Mutations in a minibinder against the LytTR-type domain of RcoM

The binder covered a patch of strands and loops, part hydrophobic and part charged, on the HTH LytTR-type domain of RcoM, a CO-responsive transcriptional regulator from Rhodospirillum rubrum. Nothing here was measured; every structure and outcome is a prediction.

Target sequence: VPLGLGETTEFVDTAGVIYLEADGHYSRVHTAFGHSFCPLALAELERRLDPDQFLRVHRSYIVALAHVRAFRKRESGGLLVMDTGAGDLVPIGRAQVTRLRGLLAI

Starting binder, 66 residues: QVNIEAYFGIFELLYENASEKEKEIVRRYANAFEDYYRREGGRASDEELRRAFLRYLRELERALAQ

Co-folded model of the target and the binder:
């Protein structure tokens, strides 16, 4: 289980992170073992996480691309099937794809 | 692996959501990634494919910002 002790990803083993989800002012970090609290918002996490491993796909989600199991196209966007035990679904939509474009300008 | 379908899907969604002025730019980079995959996909590791996808995506974003 990742350590949820720090204010930065420096204190969390990001190799096990499957995806991150916005949770109010904070973030929820999902791994194969469940989820844990992270005191950083997604915008800050996006700045700190390795851009060669993580992609912001939605205003509320960052995914680890190595842990995307599948893609399902939908009428108004898509769903990523994550490599969690339950096969969690992370949306990527029309508006979110536009945000991806803006966010990748880093 | 299924990750490659996600990469192509992301480019497809970018194309579908792009303005008419931007669609040709998006198509160019989507095609460049597809050409890369045709050349290298049988040999490339999953890590190499991921890094290439992100490289083309970043170059696309730079092109769209101009």

The binder's first helix lay against target Phe71, Lys73 and Ile92, and its third against target Asp52, Leu55 and Leu65. Each mutant was made from and compared with the best design so far, called the parent, and only an improved mutant replaced it.

By the model's reckoning, the Glu12Asp mutant bound about as well as the parent. The shorter side chain, on the first helix, lost its salt bridge to target Lys73, suggesting that this pairing was dispensable, although new contacts from binder Leu14 and Asn17 may have compensated.

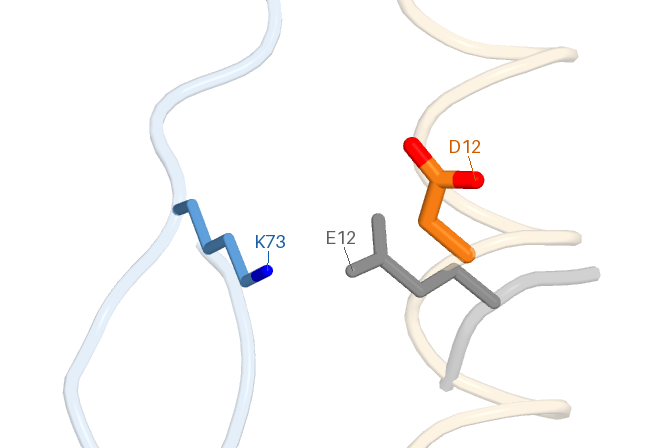
Glu12Asp near target Lys73, with the old side chain gray, the new one orange and target residues blue. Throughout, dashed lines are the polar contacts of just the one model drawn; only those that persist from model to model count as bonds in the text.

With Ala6Leu/Leu14Phe/Leu54Tyr, the binder was predicted to bind less tightly. Ala6 had grazed target Val68, Phe71 and Leu80, while Leu14 met target Val97 and Leu54 met target Asp52 and Leu65. The larger side chains may have crowded the interface, but the mutant could not be placed reliably.

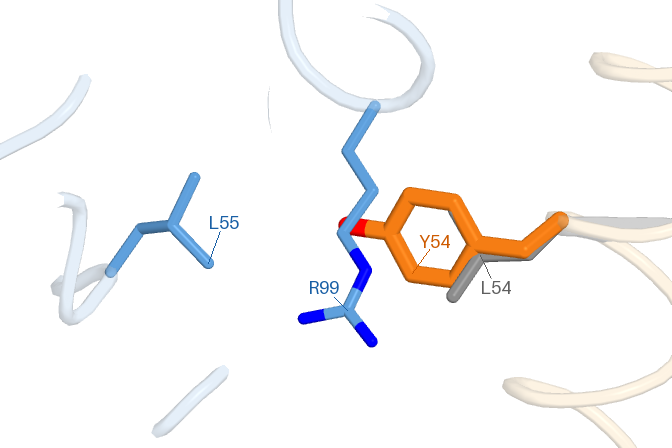
Leu54Tyr with target Leu55 and Arg99, the old binder overlaid on the new pose.

Introduced into the binder, Glu5Asp/Glu12Gly/Glu16Asp/Asn17Glu compromised the computed affinity. Glu12 and Glu16 had both paired with target Lys73, and Asn17 had rested against target Arg94. Glycine may have destabilized the first helix, though the pose was too uncertain to explain the loss.

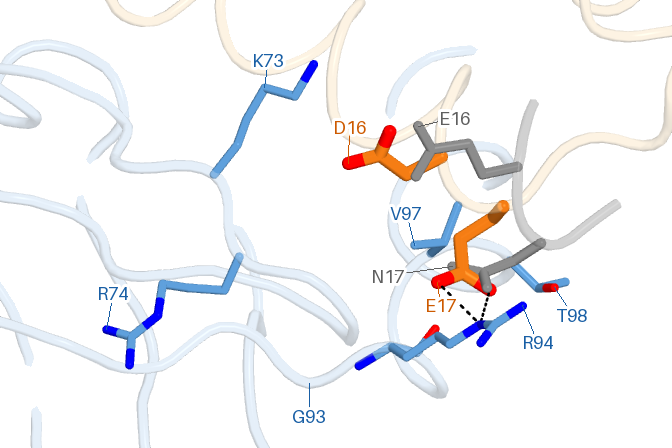
Asn17Glu and Glu16Asp near target Lys73, Arg74 and Arg94.

When introduced alone, Asn17Leu had little effect on predicted binding. Leucine kept the contact with target Arg94 and added Gly93, while binder Glu12 lost its salt bridge. Position 17 apparently did not need an amide.

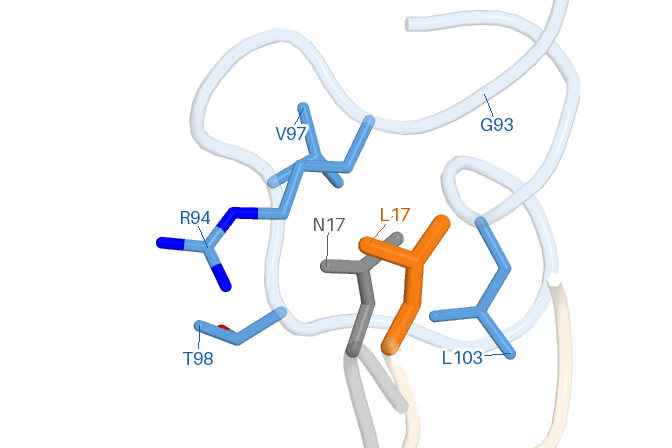
Asn17Leu beside target Gly93, Arg94 and Val97.

For Val2Glu/Glu16Tyr/Asn17Gln/Arg58Ile, modelled affinity was diminished. The mutations removed the charges that had paired with target Lys73 and Asp52, and put an acid where Val2 had touched target Arg69 and Ala70. Any of these could have mattered, and no dependable pose emerged.

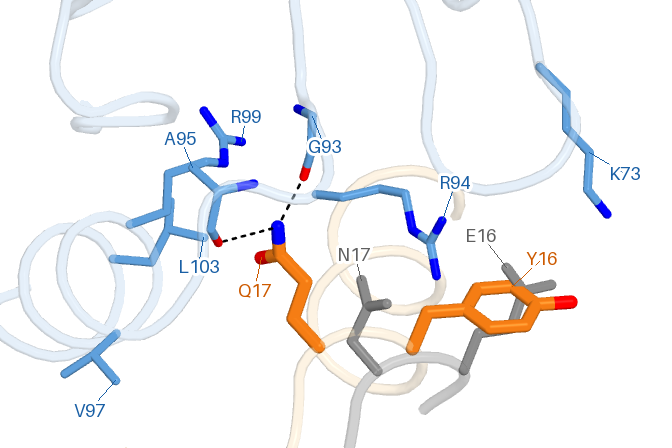
Asn17Gln and Glu16Tyr with target Lys73, Gly93 and Arg94.

The binder with Leu13Asn/Asn17Ala/Leu64Ile was a stronger predicted hit and became the parent. Leu13 had nestled against target Phe71, Gly77 and Ile92; asparagine kept the Ile92 contact and hydrogen-bonded to the backbone of target Gly78 and Gly93. Ala17 still met target Arg94, and Ile64, on the third helix, reached target Val97. No single mutation could be credited.

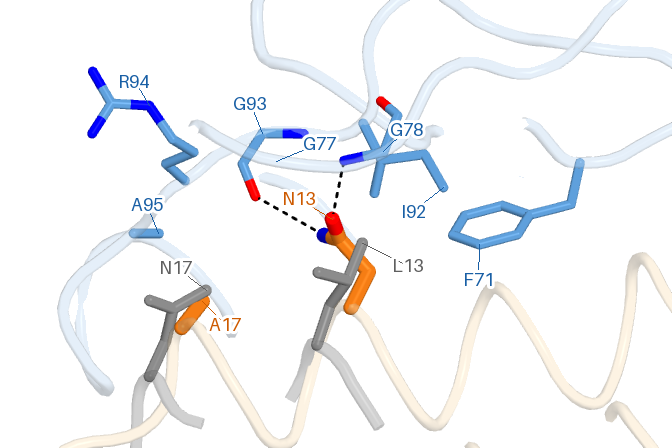
Leu13Asn and Asn17Ala among target Gly78, Ile92, Gly93 and Arg94.

The model rated the Ala6Val mutant a far stronger binder than the parent. Where alanine had only brushed target Val68 and Phe71, valine sat against target Val68 and Ala70. Its extra methyl groups probably filled a small gap between the first helix and the target. The mutation was carried forward.

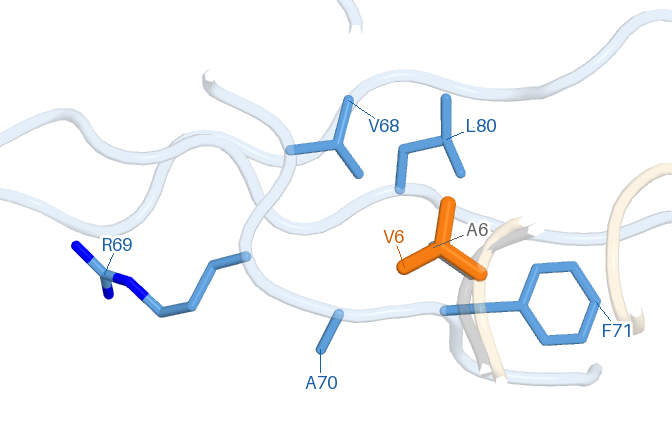
Ala6Val facing target Val68, Ala70 and Phe71.

With Ile4Val/Asn13Leu/Glu16Asp/Ala30Val, the binder was expected to hold about as tightly. Leu13 traded the backbone hydrogen bonds for contact with target Phe71, Gly77 and Leu104, and Asp16 kept the salt bridge to target Lys73. Binder positions 4 and 30 stayed off the interface.

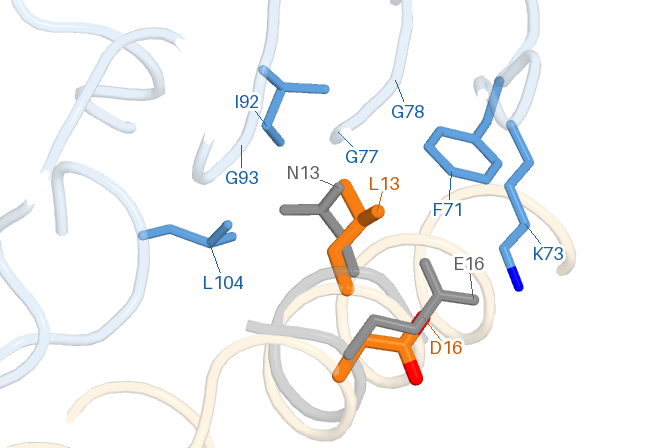
Asn13Leu and Glu16Asp with target Phe71, Lys73 and Ile92.

Introducing Asn13Leu/Glu16Gln/Ala17Lys/Glu61Asn lowered the predicted affinity. The pose shifted, neutral Gln16 gave up the salt bridge to target Lys73, and binder position 61 moved from target Leu100 to Ile106. Lys17 gained hydrogen bonds to target Gly93 and Gln96, which apparently did not make up for the other changes.

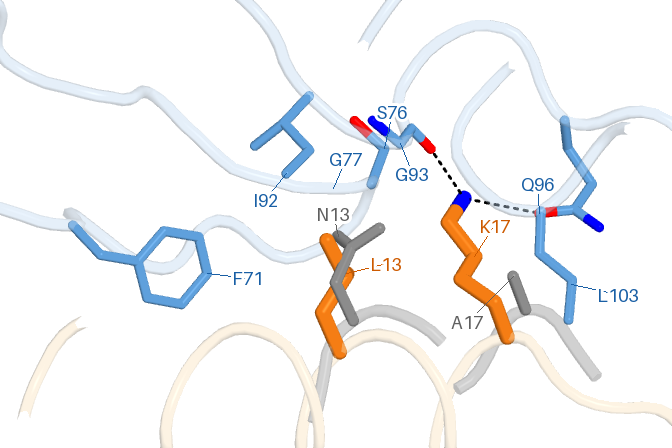
Asn13Leu and Ala17Lys near target Phe71, Ile92, Gly93 and Gln96.

In this binder, Glu16Asp/Glu47Arg/Arg51Lys left computed binding essentially unchanged. Asp16 only skimmed target Lys73, Arg47 made no lasting contact, and Lys51 settled against target Asp52. Binder Arg58 lost its bridge to that aspartate and approached the like-charged target Arg101, so these charge pairings seemed to tolerate some rearrangement.

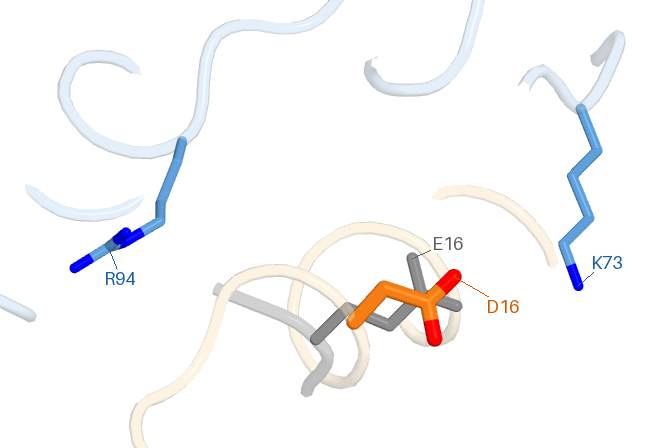
Glu16Asp with target Lys73 and Arg94.

For Asn13Leu alone, predicted affinity was retained. The hydrogen bonds to target Gly78 and Gly93 gave way to contacts with target Phe71 and Gly77, and the Ile92 contact remained. Polar bonding and hydrophobic burial appeared to be worth about the same here.

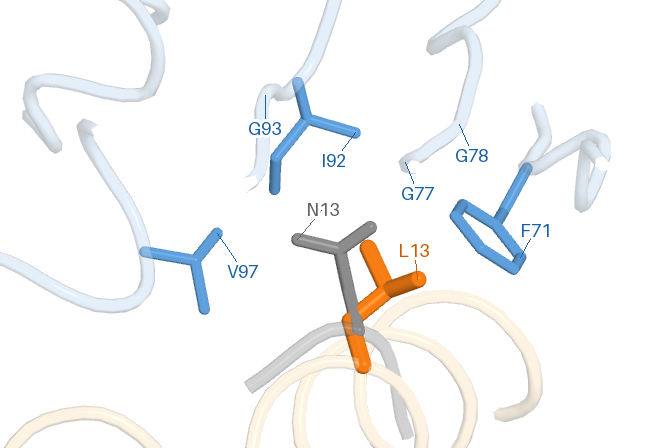
Asn13Leu among target Phe71, Gly77, Gly78, Ile92 and Gly93.

The binder with Val6Gln was a far weaker predicted hit than the parent. Valine had fitted against target Val68 and Ala70, whereas the mutant found no convincing placement. A longer, polar side chain probably suited this small hydrophobic site poorly, since burying an unpaired amide is costly.

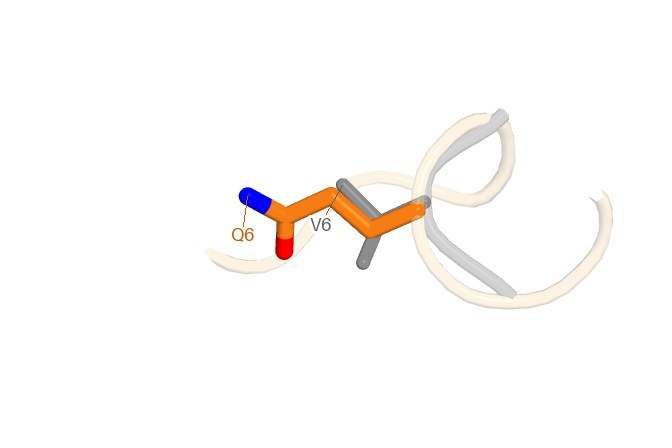
Val6Gln, the old binder overlaid on the new pose, with no target residue near enough to draw.

By the model's estimate, the Val6Trp/Gly9Asn/Ala17Tyr/Glu61Val mutant bound far more weakly. Tryptophan may have been too large for the site by target Val68 and Ala70. However, the mutations also added bulk near target Phe71 and Arg94 and replaced a residue touching target Leu100, and the unreliable pose left the cause open.

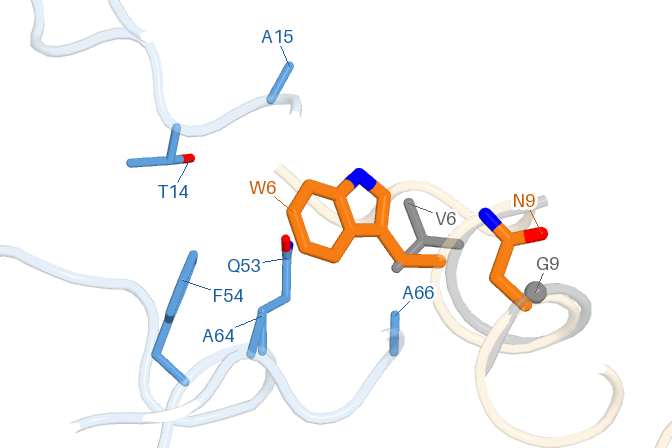
Val6Trp and Gly9Asn with target Gln53, Phe54 and Ala66, the old binder overlaid on the new pose.

With Asn13Leu/Glu20Pro/Glu47Arg/Arg50Ile, the binder was predicted to bind far more tightly, and it became the parent. On the third helix, Arg50 had touched target Leu65 and hydrogen-bonded to the backbone of target Asp52; isoleucine lay against target Leu65 and Ala66. This hydrophobic match was a plausible source of the gain, since Asn13Leu alone had changed little and Arg47 only grazed target Asp50 and Gln53. It was never isolated, however, and Pro20, away from the target, might have steadied the start of the second helix.

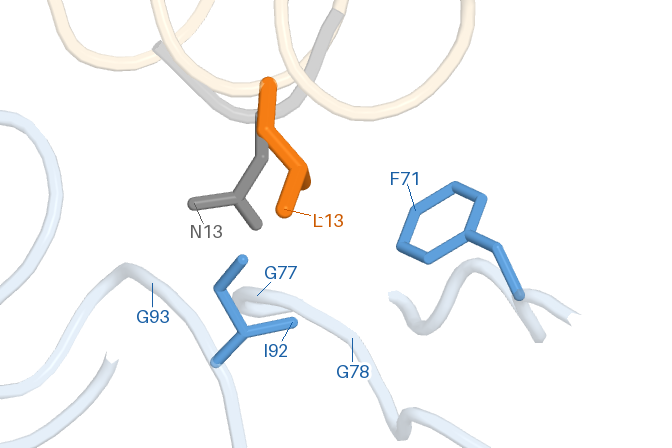
Asn13Leu beside target Phe71, Gly77 and Ile92.

Introduced together, Glu16Asp/Glu40Tyr/Arg51Lys conserved the modelled affinity. Asp16 still paired with target Lys73, and Tyr40, on the second helix, stayed clear of the target. Lys51 touched target Asp52 without arginine's salt bridge, suggesting that this bridge was not essential.

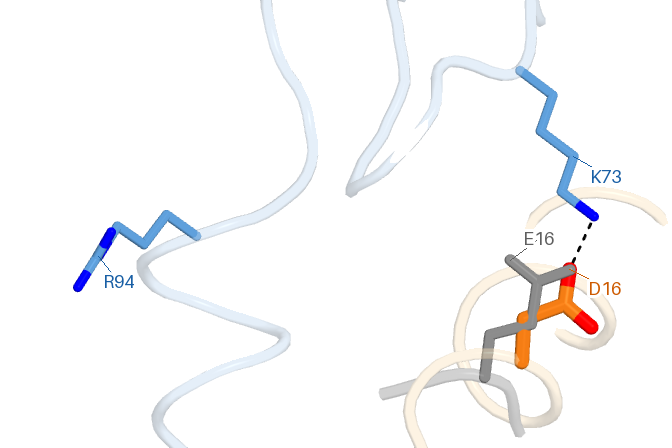
Glu16Asp near target Lys73 and Arg94.

When placed in the parent, Glu16Asp/Ala18Ser/Arg51Lys/Ala63Glu had no clear effect on predicted binding. Binder Asp16 and Lys51 behaved as in the preceding mutant. Ser18, in a loop, brushed target Leu103 as alanine had, and Glu63 made no stable contact, which may explain why polar residues were tolerated there.

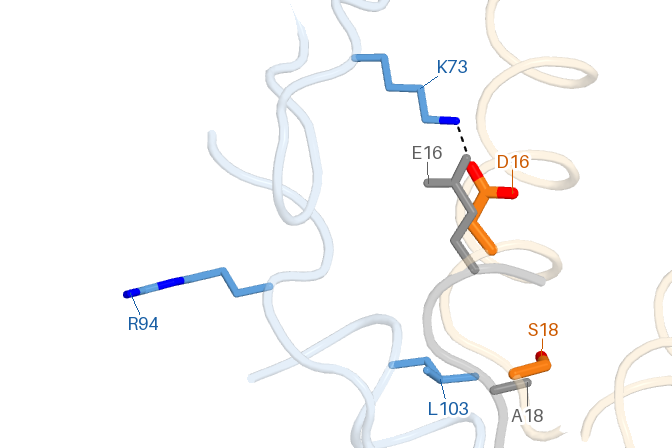
Glu16Asp and Ala18Ser with target Lys73, Arg94 and Leu103.

For Glu22Phe/Leu57Trp/Arg58Tyr, computed affinity fell below the parent's. Phe22 engaged target Leu103 and Leu104, and Trp57 kept target Leu55 while adding Val97 and Thr98. Tyr58 preserved the hydrogen bond to the backbone of target Pro51 but lost the salt bridge to target Asp52. That loss, with contacts shed by binder Leu14, Arg51 and Leu54, may have outweighed the added aromatic surface.

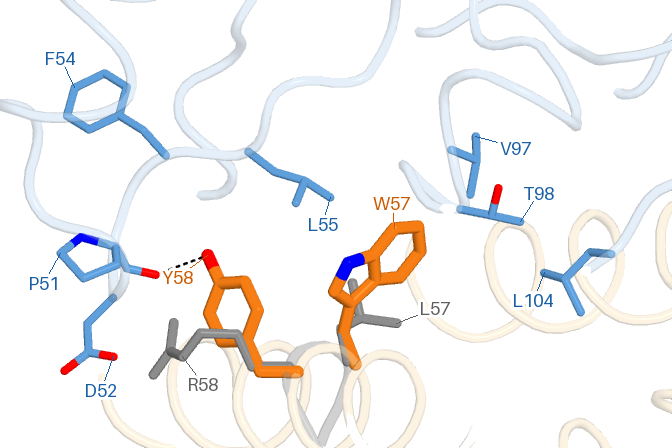
Arg58Tyr and Leu57Trp among target Pro51, Asp52, Leu55 and Val97.

The best design overall carried Ala6Val/Asn17Ala/Glu20Pro/Glu47Arg/Arg50Ile/Leu64Ile, with position 13 back at leucine, and was predicted to bind far better than the start, in a confidently modelled pose.

Final sequence: QVNIEVYFGIFELLYEAASPKEKEIVRRYANAFEDYYRREGGRASDRELIRAFLRYLRELERAIAQ

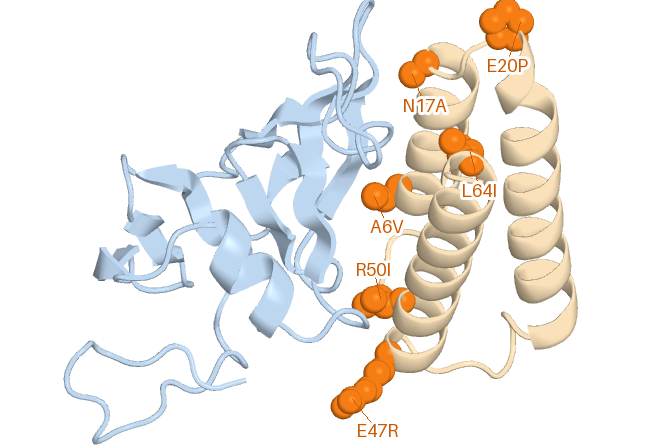
The whole final complex, with the target pale blue, the binder pale orange and side chains that differ from the start as orange spheres.

The predictions favored compact hydrophobic side chains on the first and third helices. The clearest case was valine at binder position 6, against target Val68, Ala70 and Phe71; isoleucine at 50, against target Leu65 and Ala66, was supported only in combination. Binder Tyr7, Phe53, Leu54 and Leu57 covered the target's Leu55 and Leu65 patch, binder Ile10 and Leu13 met target Ile92, and binder Leu14 and Ile64 met target Leu103. Asparagine served about as well as leucine at position 13.

Around this core, the favored design placed acids at 16 and 61 opposite target Lys73 and Arg101, and arginines at 51, 55 and 58 around target Asp52. Individual salt bridges could lapse, but every mutant that removed the charge at 16, 58 or 61 fared worse, always alongside other mutations. The predictions argued against alanine or glutamine at position 6 and, less certainly, against larger hydrophobic residues there or several bulky substitutions at once along the interface.